Interviewer: The site on this DUF2007 domain-containing protein, from the Chryseobacterium group, is largely helical and mixes oily side chains with charged ones. How does a nanobody cover the first kind without stranding the second away from water?

The target sequence, possibly one domain of the protein: MELITLRIFNTEIEAEMLKIFLETNGVEAFVFGNILANTYNLFNTTSGGVQLKVSENDFEKANELMTEFYNKDNQ

The starting nanobody: QLQLVESGGGLVQAGGSLRLSCTASGSTDLMGWFRQGPGKEREFVASIYWGSGNTYYVDSVKGRFTISRDNAKNTLYLQMNSLKSEDTAVYYCAAVSTYGGKKYLHWGKGTRVTVSS

Structure prediction before any mutation:
């Protein structure tokens, strides 16, 4: 199983919220990258931002769900 | 099920202030605010972890908005100062809860904020 980056966030909390939405709708997702500042810790990566990843097999469904997450009230 | 009820939206002139409230009907792990402007995607604004009280803000609101909580009332607040026309949006309360070892995302119905010049 290969993981593909779905979206990069400036904040871990935003990534977590989208992750929860995806998982509630049957898509497993994984958060990589910078840790929330509330832990006082060093960010352990030099990569920019927090990455939310999904399997390549779920990528198209994940994109559809992500569009719904960010545009829920357009209906 | 967890219910979120927002209030405090309205019409305000640029430079003005508003305070939004969101009351949760039960326990949450974290709460926050998103907003959706006309013709735009919903965007993150600010969050607070309910246990620790740790906060985070999007850069565009830092120094102007303050998120806070009242544990006794299960109520989240957003103090919005120095409001700008680009802050015009429907503001949504969001919460994460844990039930049976599983996390759930909940949304409020939103409260409209209009900032006039």
């Amino acid at each position: 199983m290969e993981l593909i980056t779905l979206r990069i966030f400036n904040t871990e909390i935003e990534a977590e919220m989208l992750k929860i939405f995806l998982e509630t709708n049957g898509v497993e997702a994984f958060v990589f990258g910078n840790i929330l500042a509330n832990t006082y810790n060093l960010f352990n990566t030099t990569s920019g931002g927090v990455q939310l990843k999904v399997s390549e097999n779920d990528f198209e469904k994940a994109n559809e769900l992500m569009t719904e997450f960010y545009n829920k009230d357009n209906q | 099920q967890l219910q979120l009820v927002e209030s405090g939206g309205g019409l305000v002139q640029a430079g003005g202030s508003l305070r939004l409230s969101c009351t949760a009907s039960g326990s949450t792990d974290l709460m926050g605010w998103f907003r959706q402007g006309p013709g735009k995607e919903r965007e993150f604004v600010a969050s607070i972890y309910w246990g620790s009280g740790n906060t985070y803000y999007v850069d565009s609101v830092k120094g102007r908005f303050t998120i806070s909580r009242d544990n006794a009332k299960n109520t989240l607040y957003l103090q919005m100062n120095s409001l700008k026309s680009e802050d015009t949006a429907v503001y949504y309360c969001a919460a994460v809860s844990t039930y049976g070892g599983k996390k759930y995302l909940h949304w409020g119905k939103g409260t409209r904020v209009t900032v006039s010049s």

Designer: Every structure and outcome here is a prediction, with no binding measurement behind it. Numbering runs sequentially along each chain, not by an antibody scheme. Initially, binder L30, F44, S47 and Y49 surround target I13, while binder V96 and K103 meet target I20. Binder F34, L105 and W107 gather at target F69. Each mutant is made from, and compared with, the working design, which changes only when a mutant improves on it.

Interviewer: Is binding gained or reduced with N54H in the binder?

Designer: Neither; predicted binding is about unchanged. The asparagine has no lasting target contact, and the histidine mutant cannot be placed reliably, so contacts tell us little. N54 stays.

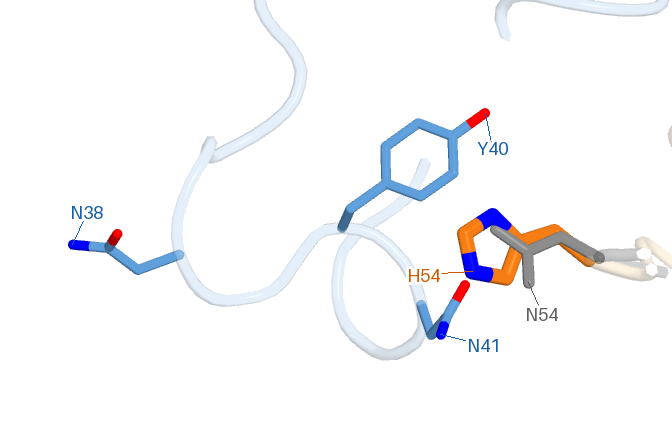
N54H near target N38, Y40 and N41, with the old side chain gray, the new one orange and target residues blue. The close-ups each come from a single predicted structure, whose polar contacts are dashed; a bond that most other predictions lack is treated as absent in the text.

Interviewer: Does V96I make this a better or a worse binder?

Designer: Neither; it is predicted to stay comparable. Valine rests against target I20, and isoleucine, one carbon larger, also reaches target M17. The extra reach brings no clear benefit, so valine remains.

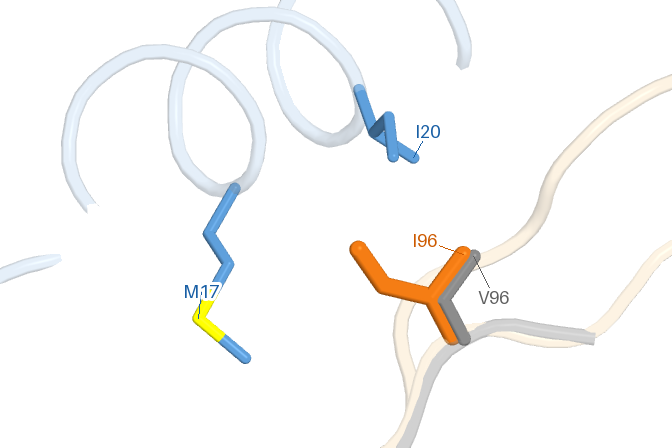
V96I beside target M17 and I20.

Interviewer: Does A94F weaken or strengthen binding?

Designer: It strengthens predicted binding. Alanine's methyl only grazes target M17, whereas the phenyl ring lies against it. Methionine's flexible, sulfur-containing chain suits an aromatic neighbour, and the ring probably fills space that alanine leaves open. A94F joins the working design.

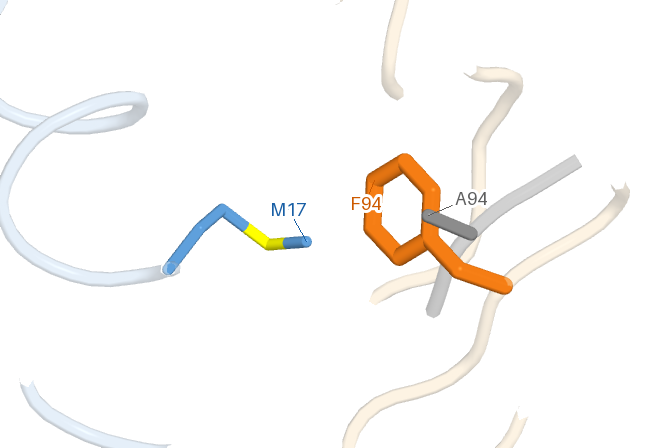
A94F beside target M17.

Interviewer: Is binding gained or reduced with K103M?

Designer: Greatly reduced, in the prediction. Lysine leans on target I20, while the mutant has no dependable pose. Methionine keeps a long nonpolar chain but lacks the positive tip, which suggests that greasy contact alone is insufficient here.

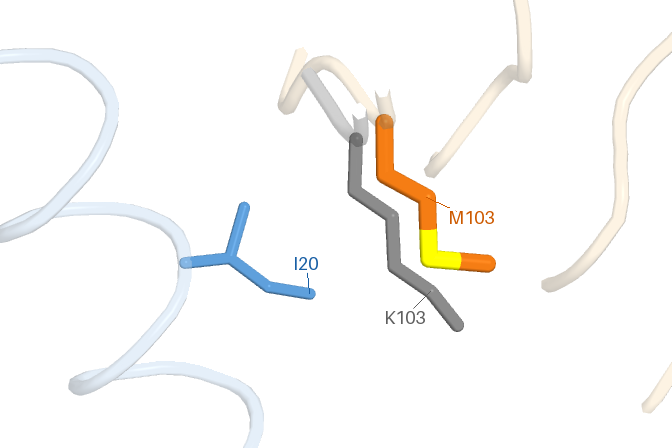
K103M overlaid on the earlier design's pose, with target I20.

Interviewer: Do S47L and L105V together make a better or a worse binder?

Designer: A worse one, as modelled, with no trustworthy placement. Binder S47 just brushes target I13, while L105 touches target M17 and F69. Leucine might crowd the first spot, or valine fall short at the second, but the pair doesn't separate these possibilities.

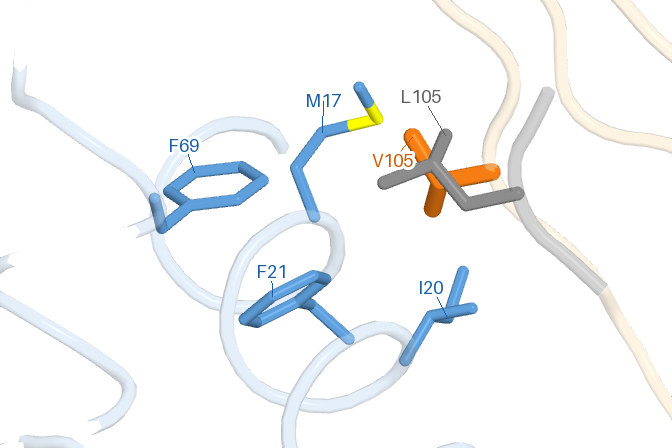
L105V among target M17, I20, F21 and F69.

Interviewer: Does Y49F with F94Y weaken or strengthen binding?

Designer: It sharply weakens predicted binding. One mutation removes a hydroxyl from the ring against target I13, and the other adds one to the ring against target M17. The resulting arrangement is uncertain, and either change could contribute.

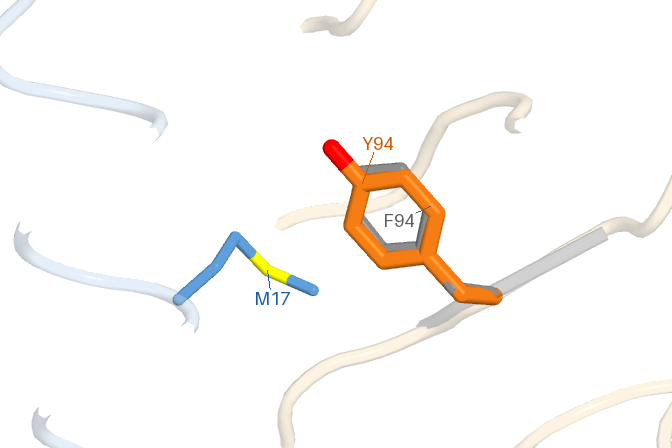
F94Y beside target M17.

Interviewer: Is binding gained or reduced with Y56R plus V96Q?

Designer: Reduced, by the computation. Binder Y56 covers target T11 and I13, and V96 meets target I20. The new contacts are unresolved. Both replacements are more polar and may be costly to bury against isoleucine, though neither can be singled out.

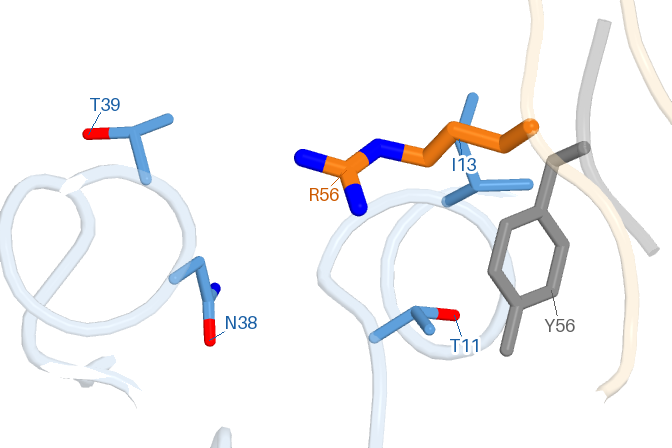
Y56R near target T11, I13, N38 and T39.

Interviewer: Does T28V give a better or a worse binder?

Designer: Neither; expected binding is comparable. Swapping threonine's hydroxyl for a methyl leaves this position without a stable target partner. Elsewhere, binder Y56 loses its contact with target I13, at no evident cost. T28 stays.

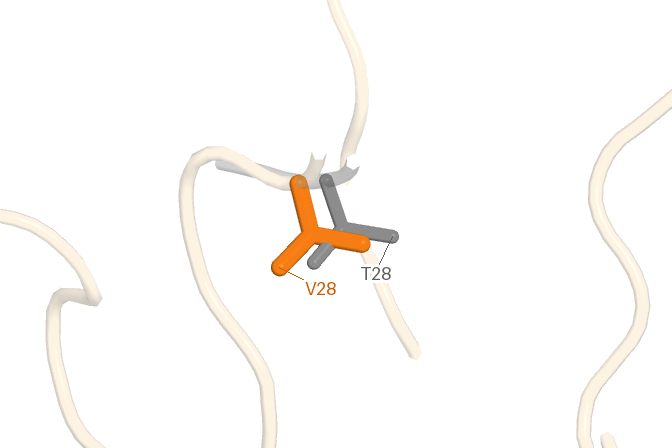
T28V, with no target residue close enough to draw.

Interviewer: Does K103W weaken or strengthen binding?

Designer: It weakens predicted binding severely. Tryptophan offers plenty of surface to replace lysine's contact with target I20, yet no convincing pose emerges. As with methionine, the missing charge is a plausible cause, and the ring's bulk may add to it.

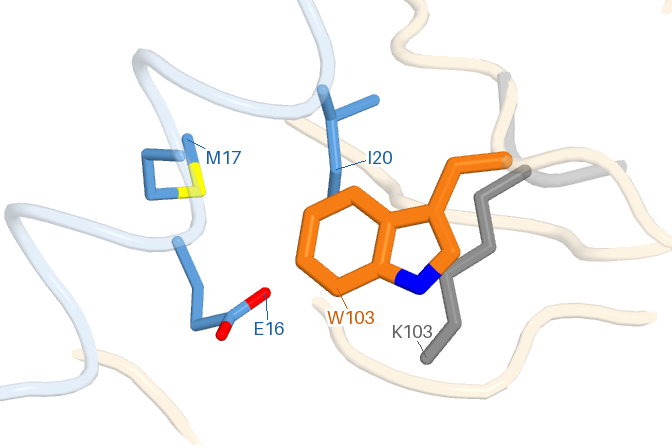
K103W overlaid on the earlier design's pose, with target E16, M17 and I20.

Interviewer: Is binding gained or reduced with K103R?

Designer: Neither; it's essentially unchanged in the model. Arginine keeps the contact with target I20 and forms a salt bridge to target E16, but also approaches the positive target K19, so attraction and repulsion may offset each other. Target M17 gains binder L30 as a partner and loses L105. Lysine stays, though the tolerance for arginine supports a role for positive charge.

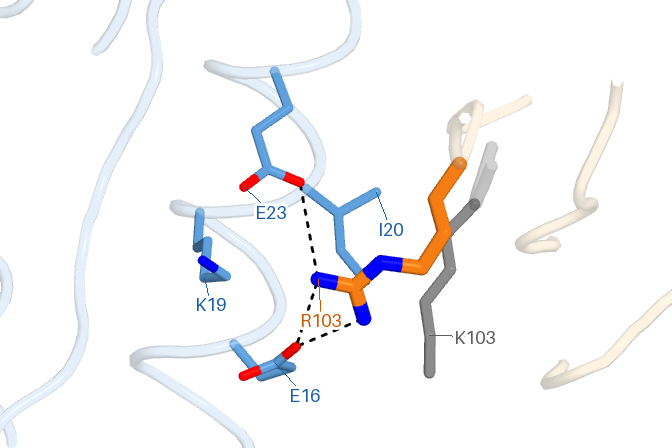
K103R among target E16, K19, I20 and E23.

Interviewer: Does S47D with Y104F make a better or a worse binder?

Designer: A much worse one is predicted, without a clear pose. Beforehand, binder S47 only skims target I13, and Y104 skims target I20 and T24. Such light contacts don't readily explain the loss. A carboxylate beside isoleucine could be unfavorable, but tyrosine's lost hydroxyl might matter too.

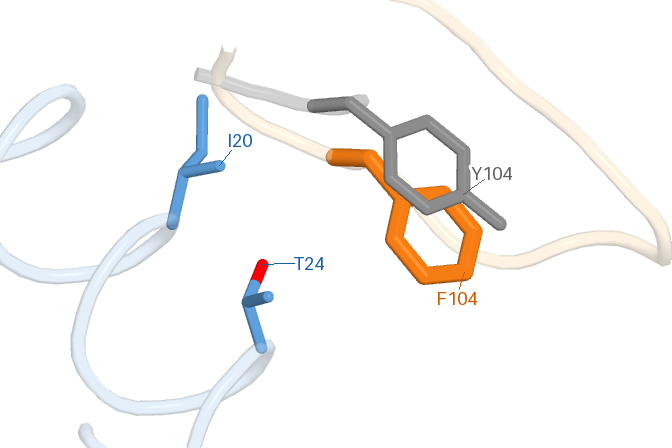
Y104F beside target I20 and T24.

Interviewer: Does F94Y alone weaken or strengthen binding?

Designer: It weakens computed binding. Phenylalanine sits against target M17, while the tyrosine mutant's position is uncertain. The only difference is a hydroxyl, which may lack room or a hydrogen-bond partner. The earlier pairing with Y49F fares worse still, hinting that Y49F carries its own cost there.

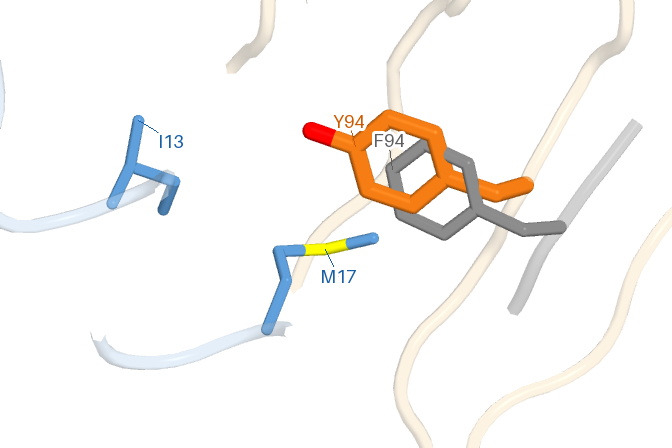
F94Y near target I13 and M17.

Interviewer: Is binding gained or reduced with L30W and S47D?

Designer: Predicted binding is reduced. Binder L30 lightly touches target I13 and M17, and S47 grazes that same isoleucine. Neither replacement can be located with confidence. Added bulk or buried charge could be responsible; both mutants containing S47D lose ground, but neither isolates it.

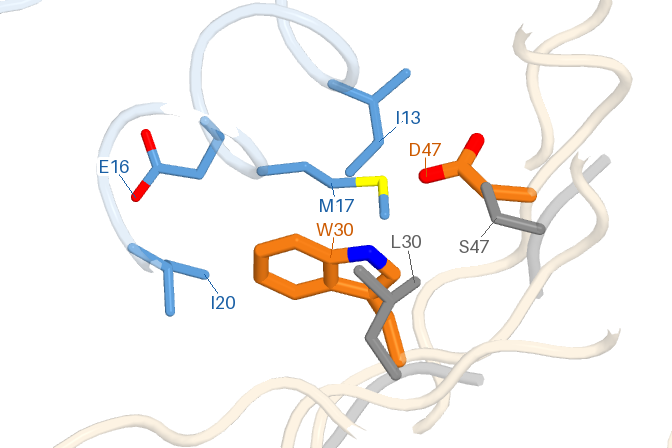
L30W and S47D near target I13, E16, M17 and I20.

Interviewer: Does V96G yield a better or a worse binder?

Designer: A far worse one, as predicted, with no settled pose. Glycine removes the side chain that meets target I20 and makes the backbone more flexible. Since isoleucine is tolerated, this position seems to need a branched, nonpolar side chain.

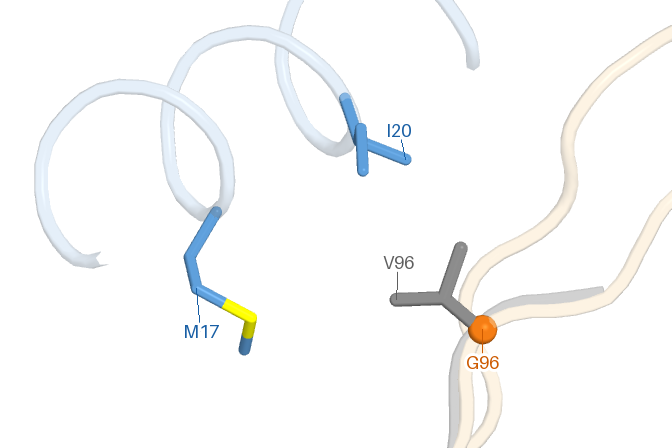
V96G overlaid on the earlier design's pose, with target M17 and I20.

Interviewer: Does K103D weaken or strengthen binding?

Designer: It greatly weakens modelled binding, and the new contacts are unclear. Aspartate shortens the chain lying along target I20 and reverses its charge, perhaps repelling target E16. The working design still carries only A94F.

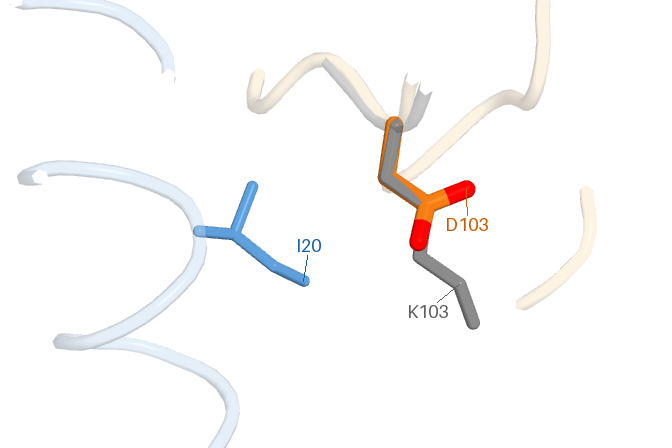
K103D overlaid on the earlier design's pose, with target I20.

Interviewer: Is binding gained or reduced with K102R and L105F?

Designer: Gained, by a large predicted margin. Binder K102 has no consistent partner, whereas arginine donates a hydrogen bond to the backbone of target E23. Binder F105 retains leucine's contacts with target M17 and F69, adds target I20 and F21, and makes a backbone hydrogen bond to target T24. Its broad ring appears to span a nonpolar patch shared between helices.

Elsewhere, binder L30 and V96 settle against target M17, and binder R42 hydrogen-bonds to the backbone of target E68, suggesting a snugger fit overall. The credit belongs to the pair, and both enter the working design.

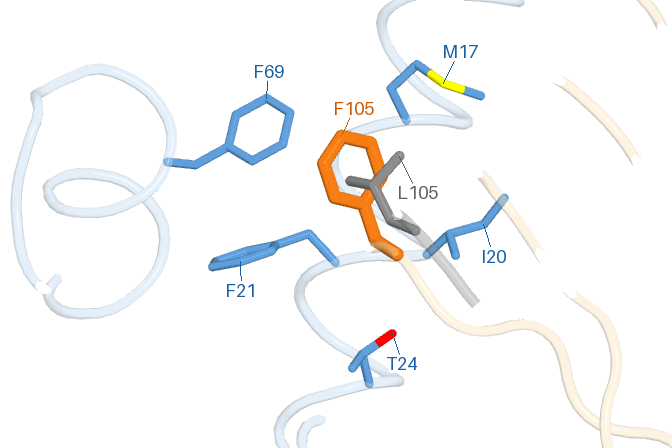
L105F among target M17, I20, F21, T24 and F69.

Interviewer: On this background, does K103W make a better or a worse binder?

Designer: A worse one, according to the prediction. This time tryptophan has a defined position, against target I20 just as lysine does. Losing ground while keeping that contact again points toward the positive charge, and K103 stays.

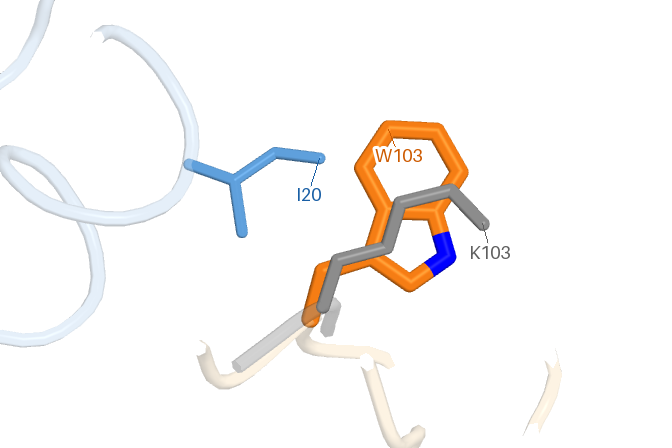
K103W beside target I20.

Interviewer: Does F105I weaken or strengthen binding?

Designer: It weakens expected binding. Isoleucine still meets target M17, I20 and F21, but loses target F69 and the hydrogen bond to target T24. Binder L30 shifts from target M17 to I13, binder V96 leaves that methionine, and binder R42 loses its bond to target E68. The ring's reach and flat shape probably matter beyond its oiliness, and F105 remains.

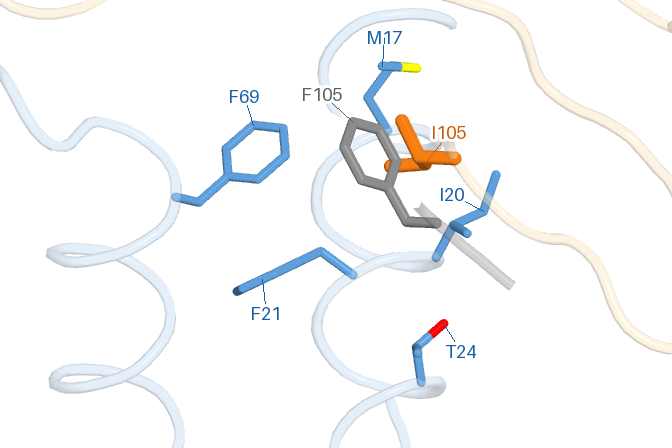
F105I among target M17, I20, F21, T24 and F69.

Interviewer: Which design comes out best overall?

Designer: The one carrying A94F, K102R and L105F. It is predicted to bind far better than the start, with a confidently modelled interface.

Its sequence: QLQLVESGGGLVQAGGSLRLSCTASGSTDLMGWFRQGPGKEREFVASIYWGSGNTYYVDSVKGRFTISRDNAKNTLYLQMNSLKSEDTAVYYCFAVSTYGGRKYFHWGKGTRVTVSS

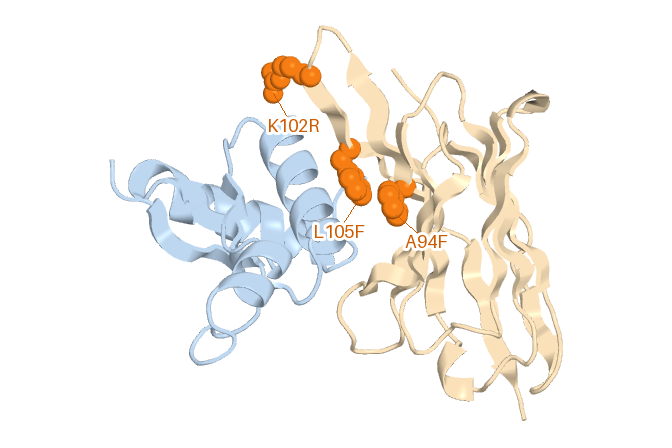
The final complex, with the target pale blue, the binder pale orange and side chains that differ from the start as orange spheres.

Interviewer: What does this target want from a binder?

Designer: The predictions favor close nonpolar cover over target M17, I20, F21 and F69. On the binder, that means phenylalanine at 94 and 105 and valine or isoleucine at 96, with F34 and W107 also against target F69. At binder 103 they favor lysine or arginine, combining a long chain beside target I20 with a positive tip.

Around that core, binder R102 and R42 hydrogen-bond to the target backbone, and binder E41 forms a salt bridge with target R7, though no mutant isolates their contributions.

The predictions disfavor a hydroxyl on the ring at binder 94, glycine at 96, a neutral or acidic residue at 103, and trading the ring at 105 for isoleucine. Leucine or aspartate at binder 47 also looks risky, although that evidence comes only from paired mutations.